# Fitting a minibinder to a Roadblock/LAMTOR2 domain

The surface covered by the binder is a stretch of helix, largely made of small and nonpolar side chains, with charged residues toward either end and loops alongside. It belongs to a Roadblock/LAMTOR2 domain-containing protein from Gammaproteobacteria.

Target sequence: MTESFNQVFSDIESKLKHVKVLNLTTADGFPLFTQCIDGFDIETDKLSAVTSSLTALSKAAAKQLLTSQFESTCIETDKGLLYMIQTNYQDKQCILSMLSGDKPNLAQIRYFMNKLAKYIETATLSADK

The starting binder has 63 residues, with two helices and flanking loops: NLFGDAKSEPSRQLFLALMKARRTVIPIFKFQNDEEGEDLEEEIKYYQRVLKRTEQVFDRLFN

Backbone model:
Amino acid sequence: MTESFNQVFSDIESKLKHVKVLNLTTADGFPLFTQCIDGFDIETDKLSAVTSSLTALSKAAAKQLLTSQFESTCIETDKGLLYMIQTNYQDKQCILSMLSGDKPNLAQIRYFMNKLAKYIETATLSADK
Amino acid sequence: NLFGDAKSEPSRQLFLALMKARRTVIPIFKFQNDEEGEDLEEEIKYYQRVLKRTEQVFDRLFN
């Protein structure tokens, strides 16, 4: 079954208030799908390069300091939150990332992003609206 | 607009920091692979690919 990434974004936006961007990128930094709120202009190569670089550094830290596999990381500020989680899409390692606006609820974001990451592992996605 | 100008000086400095940080990680894994006997060849290749991609985006945005 094919689901549009726009519908995936709409579903998570309905549950998490203040979601600005949802992005799926290969682990090595090539964008696959991006959706953002209306009127929001985003440079997708910047987003994919930054999130892949941060997760690669986080993977290195997890191995060196915890001898364990990276799962997720976030950057939390009083103006918003960037959440990044490891997943797979069509057997390729990918990073699912979300940018949230003011006063994020990290517990809810973690919960729904974990569910979405698991869904993506068996999904077929399209860029259609 | 929270993402601002992707070609701004702050954005340029972010990319420079990410590339510098990645260049320091690769030798650590190479030492572990070469001197400590861990099989890290695939990890090293992965980190090199991400660095190369980051450099390509940097060149496109700032050159």

All structures and changes in binding described here come from computer prediction, not from experiment. Each mutant is made from, and compared with, the template, meaning the best design so far. Mutations always refer to the binder.

## The binder's helices and adjoining loops

What does F3L/L18R do in the N-terminal loop and first helix? The mutant is predicted to bind worse than the starting design, which remains the template. It trades an aromatic ring for a smaller side chain and a leucine for a charge. Neither design is placed reliably on the target, so contacts cannot explain the difference.

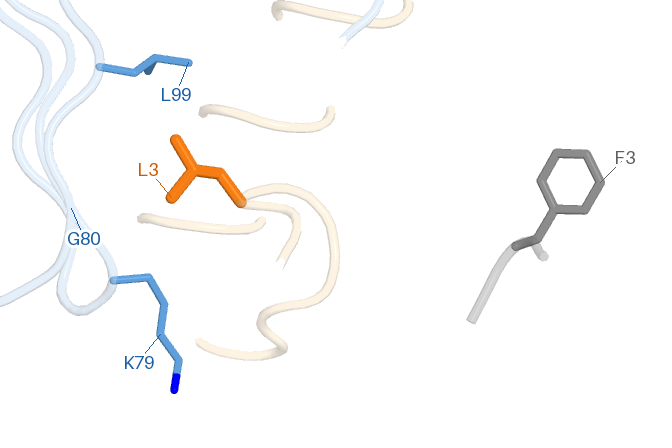
F3L near target K79, G80 and L99, with the old binder laid onto the new pose, the old side chain gray, the new one orange and target residues blue. Dashes in these pictures mark polar contacts in a single prediction; only those that persist from model to model count as bonds in the text.

How does F29D/Y46I fare, with a mutation in each helix? It underperforms in silico and is dropped. Both mutations remove an aromatic ring, which may cost packing surface, but the binder's position is too uncertain to tell.

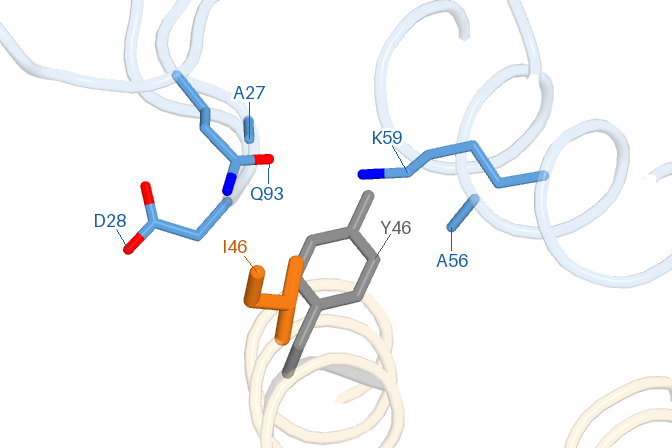
Y46I beside target A27, D28, A56 and K59.

What about L40A/L61A, in the connecting loop and second helix? By the model, this mutant is less likely to bind, and the template stays. Alanine offers less nonpolar surface than leucine, though there is again no dependable structure in which to check that explanation.

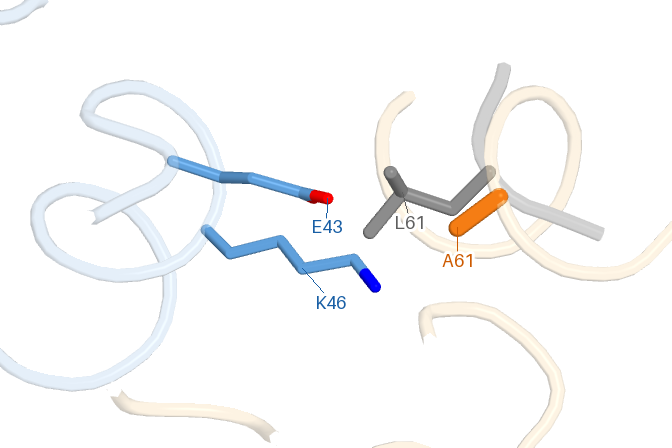
L61A with target E43 and K46.

Does V25L/R60Y, in the first and second helices, change the prediction? The result is about the same, so it is not adopted. Enlarging the valine and exchanging the arginine for a neutral ring leaves the binder's placement unresolved.

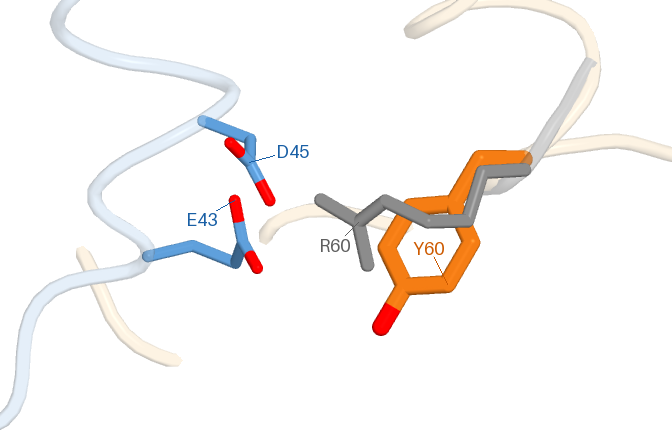
R60Y near target E43 and D45.

## Along the target helix

What happens with R22L, in the first helix? The mutant is predicted to bind far better and becomes the template. The binder now takes up a well-defined position, with L22 resting against target L57. Leucine against leucine is a natural hydrophobic match, whereas arginine probably brought a charge to a spot that cannot accommodate it. As the only mutation, R22L accounts for the gain.

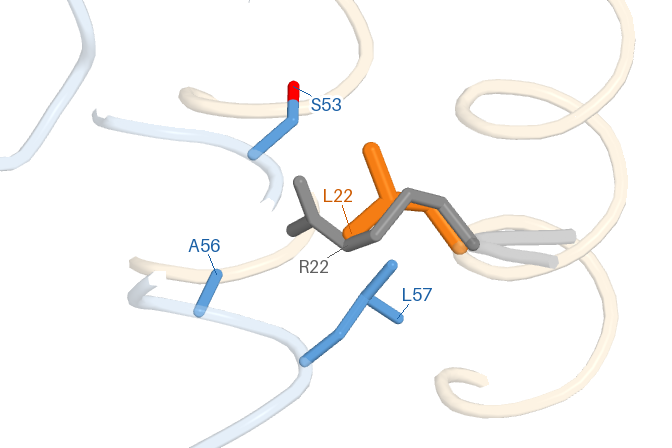
R22L facing target S53, A56 and L57.

How does T24E/L61F compare, with one change per helix? It outperforms the template in silico and replaces it. Binder position 24 has no lasting contact with the target as either residue. Binder L61 meets only target E43, while F61 also reaches D45 and K46, plausibly by covering the carbon portions of these charged side chains.

The binder's N-terminal loop rearranges too, gaining contacts with target F40 and D41 and giving up others with I42, E43 and L99. The phenylalanine offers the more visible explanation, but neither mutation is tested alone.

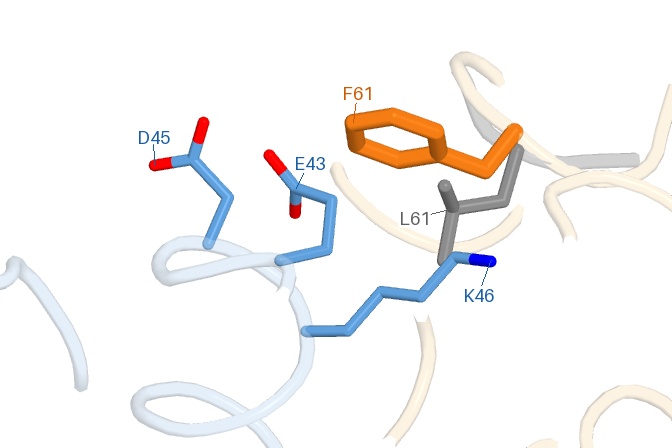
L61F against target E43, D45 and K46.

What is the effect of V25R/L40I, in the first helix and connecting loop? Predicted binding is worse, and the pair is discarded. Binder V25 only grazes target L57 and A60, while R25 leans on A60, bringing charge to a nonpolar patch. Binder I40 loses the contact that leucine makes with target K63, and the N-terminal loop lets go of target F40 and D41. These losses may outweigh a new salt bridge from binder E43 to target K63.

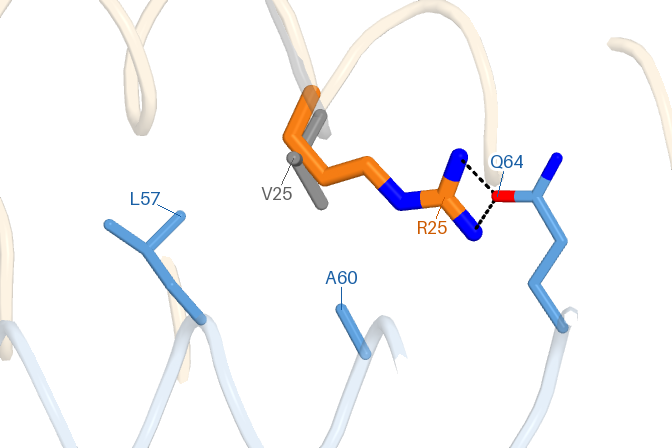
V25R near target L57, A60 and Q64.

And F61E/F62R, at the tip of the second helix? The model rates this mutant less likely to bind, so both phenylalanines stay. In the template, both rings lie against target K46. Binder E61 still touches that lysine but sits close to the like charge of target E43, and R62 makes no sustained contact. Repulsion and lost packing are both plausible causes.

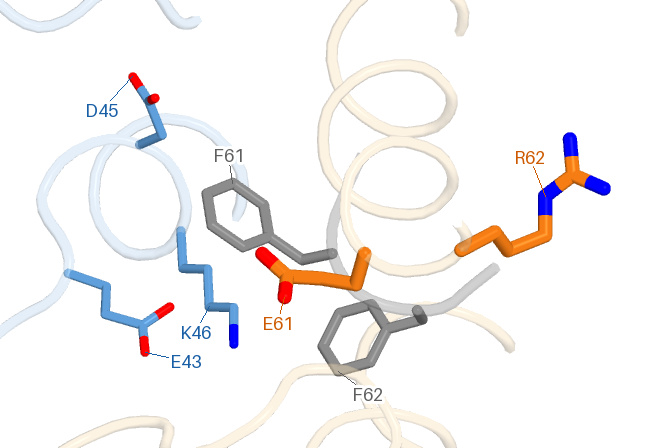
F61E/F62R around target E43, D45 and K46.

Where does L22Y/R60K, spanning both helices, leave the design? It is predicted to bind far worse and is rejected. Binder K60 preserves the salt bridge to target D45. Binder Y22 adds hydrogen bonds to the backbone of target S53 and L57, and touches more of the helix than leucine does.

However, the binder loses contacts with target K59, A60 and K63. The bulkier ring may be pushing that end of the interface out of place, although the pair does not isolate it.

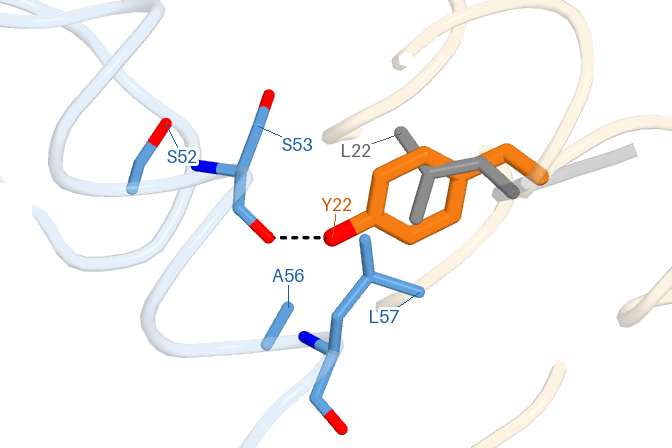
L22Y alongside target S52, S53, A56 and L57.

## Around the charged flanks

What follows from D5N, in the N-terminal loop? Predicted binding is essentially unchanged, and the template is kept. The backbone of binder D5 hydrogen-bonds to target K46, whereas N5 bonds to target D41 and touches E43. Binder G4 takes over the bond to K46 and F3 gains one to target E43, while L2 loses contacts. The loop seems to swap one arrangement for a comparable one.

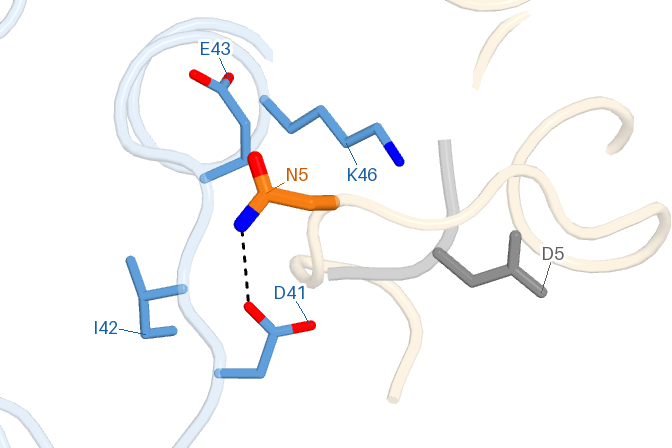
D5N with target D41, I42, E43 and K46.

How does R53W play out in the second helix? It underperforms in silico, so arginine is retained. Binder R53 hydrogen-bonds to target S48 and the backbone of G29, lies against G29 and F30, and forms a salt bridge with D45. Tryptophan keeps the hydrogen bonds and touches target D45 and A49, but loses F30 and cannot pair with a charge. This suggests that the pocket suits a long, positive side chain.

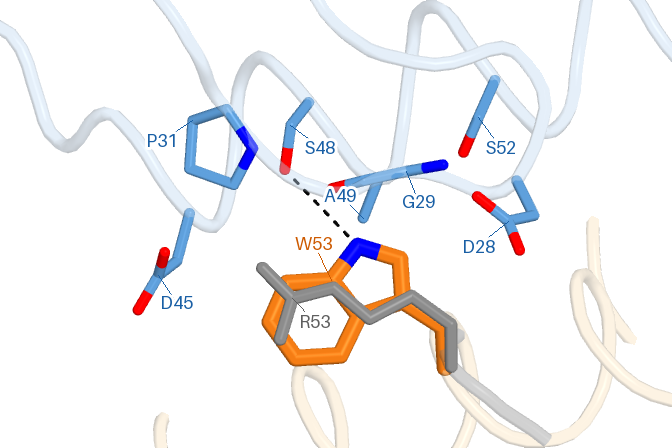
R53W among target G29, D45, S48 and A49.

What do S11D/F29Y do to the first helix? Together they make the binder more likely to bind, by the model, and both enter the template. Binder S11 has no persistent target contact, but D11 forms a salt bridge with target K46. Binder Y29 rests against target A60 and K63, just as phenylalanine does.

Elsewhere, binder V25 settles against target A60, and binder Q32 gains a hydrogen bond to K63. The new charge pair is an appealing explanation, but the credit belongs to the mutations jointly.

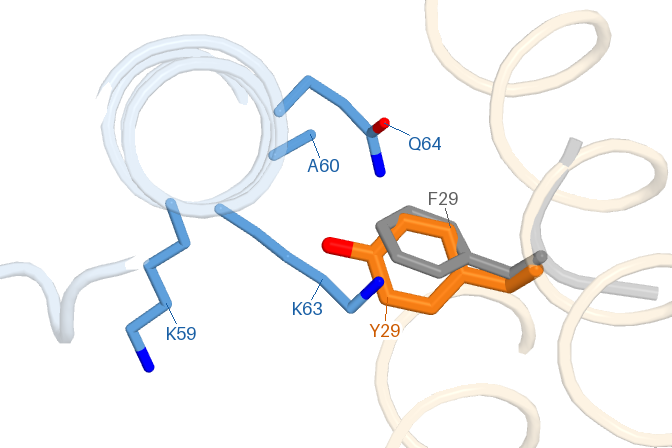
F29Y beside target K59, A60, K63 and Q64.

Does R60N, in the second helix, make a difference? It performs about as well as the template in silico and is not carried forward. Binder R60 has a salt bridge to target D45, while the shorter, neutral N60 keeps no regular target contact. That bridge therefore appears dispensable, perhaps because binder R53 also pairs with D45.

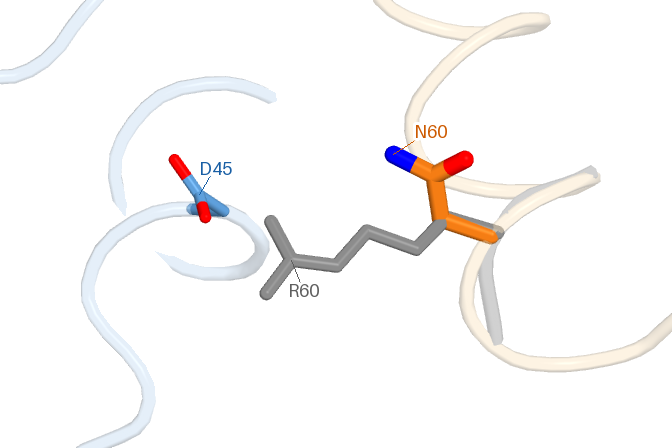
R60N near target D45.

What comes of Q56F/V57K, neighbors in the second helix? The mutant is predicted to bind far worse and is set aside. Binder Q56 merely brushes target F30, and F56 finds no stable partner. Binder V57 fits against target D45, K46 and A49. Lysine there gains a salt bridge to D45 but loses K46, and the binder's N-terminus releases target D41. A long, charged residue may be too much for this close-fitting spot, though F56 could also contribute.

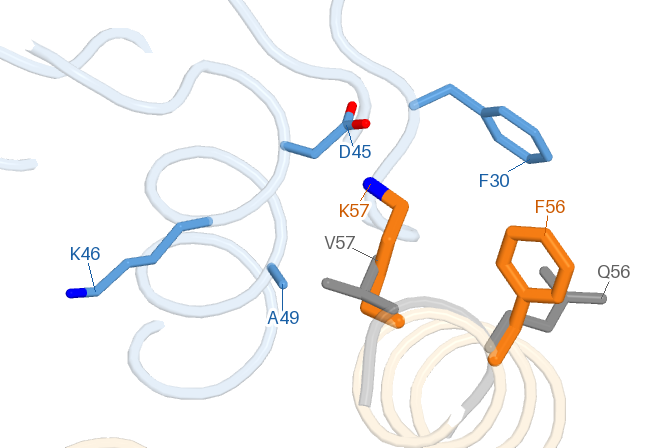
Q56F/V57K with target F30, D45, K46 and A49.

## The central face and the N-terminal loop

How does the design respond to A21F/V50E, one in each helix? It is far less likely to bind, by the model, and the template stands. Binder A21 sits against target L57, and binder V50 against target D28, S53 and A56. The mutant no longer has a reliable placement. A large ring could crowd L57, and glutamate could repel D28, but there are no trustworthy new contacts to settle the cause.

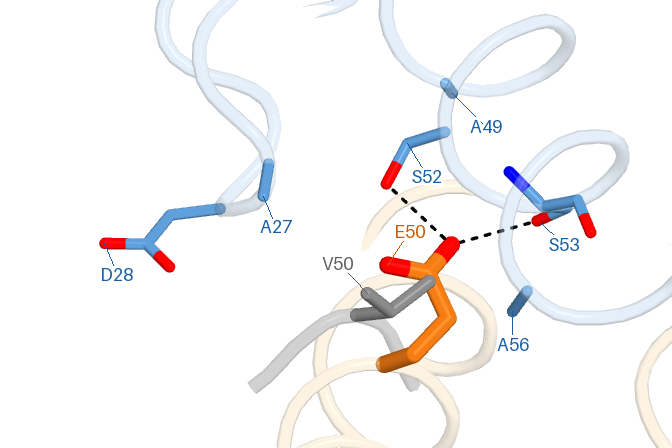
V50E near target D28, S53 and A56.

What about N1Y/L40F, both in loops? This mutant underperforms in silico and is not kept. Binder N1 touches target D41 and hydrogen-bonds to its backbone, whereas Y1 hardly reaches it. Binder F40 still meets target K63, but binder Q32 and E38 lose their polar links to that lysine. The added rings appear to cost polar contacts and offer little in return.

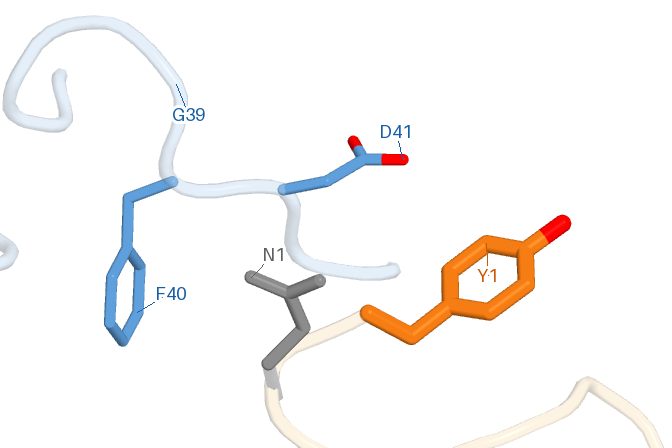
N1Y by target G39, F40 and D41.

How does L2M/V57Y fare, in the N-terminal loop and second helix? Predicted binding is far worse, so the template is unchanged. Binder L2 nestles among target F40, L47 and L99, with backbone hydrogen bonds to D41 and E43. M2 holds none of these, and binder N1 and F3 also lose contacts.

Binder Y57 keeps valine's partners and adds a hydrogen bond to target E43. The loop's detachment probably explains the drop, but it could stem from the methionine or from crowding by the tyrosine.

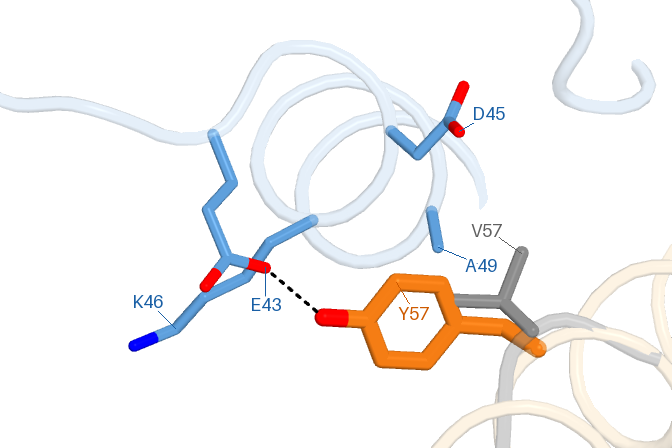
V57Y against target E43, D45, K46 and A49.

What does D5N do in the template that now carries D11 and Y29? Once more, the model sees little difference, and D5 stays. N5 only skims target E43 and K46, and binder G4 again takes over the backbone bond to K46. Binder F3 gains a bond to target E43 as N1 and L2 lose some contacts. The charge at position 5 seems unimportant in either template.

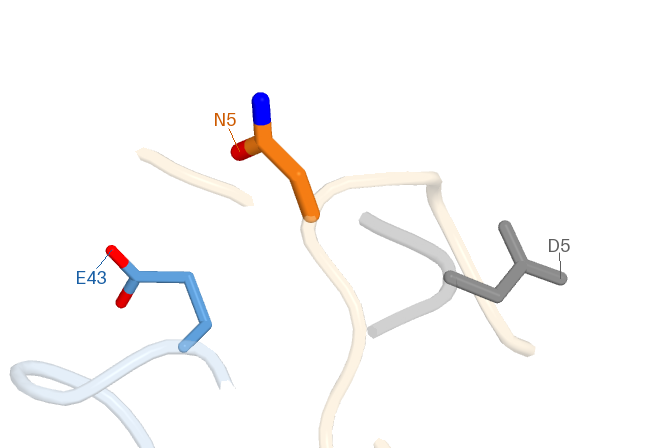
D5N near target E43, with the old binder laid onto the new pose.

## The complete interface

The best design carries S11D/R22L/T24E/F29Y/L61F. It is predicted to bind far better than the start, and its modelled interface is well defined.

Final sequence: NLFGDAKSEPDRQLFLALMKALREVIPIYKFQNDEEGEDLEEEIKYYQRVLKRTEQVFDRFFN

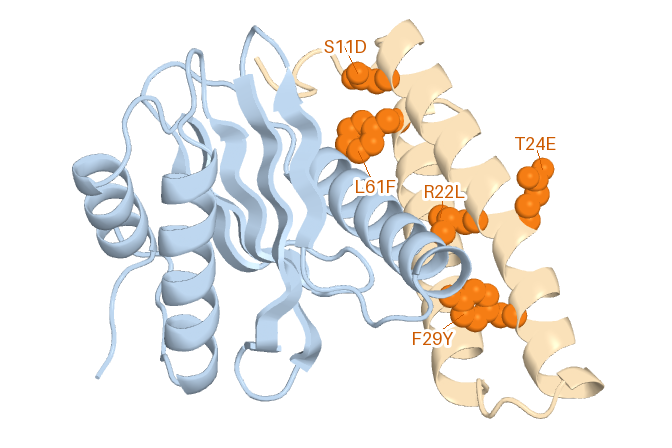
The whole final complex, with the target pale blue, the binder pale orange and side chains that differ from the start as orange spheres.

The predictions favor nonpolar cover for the target helix. Binder L14, F15 and L18 gather around target V50, while A21 and L22 meet target L57. Leucine at position 22 has the clearest support. Small residues at binder positions 21, 50 and 57 also look preferable, although that evidence comes from paired mutations.

At the flanks, the predictions favor arginine at binder position 53, reaching target G29, S48 and D45. The best design surrounds target K46 with an aspartate at 11 and phenylalanines at 61 and 62. It holds target K63 with binder Y29, L40, Q32 and E38, and anchors the N-terminal loop through L2. Binder positions 5 and 60 each tolerate asparagine.

The predictions argue against charge facing target L57, acidic side chains beside target D28 or E43, and extra bulk where the helices already meet closely. Above all, they disfavor a new hydrogen bond or salt bridge that comes at the expense of the surrounding fit.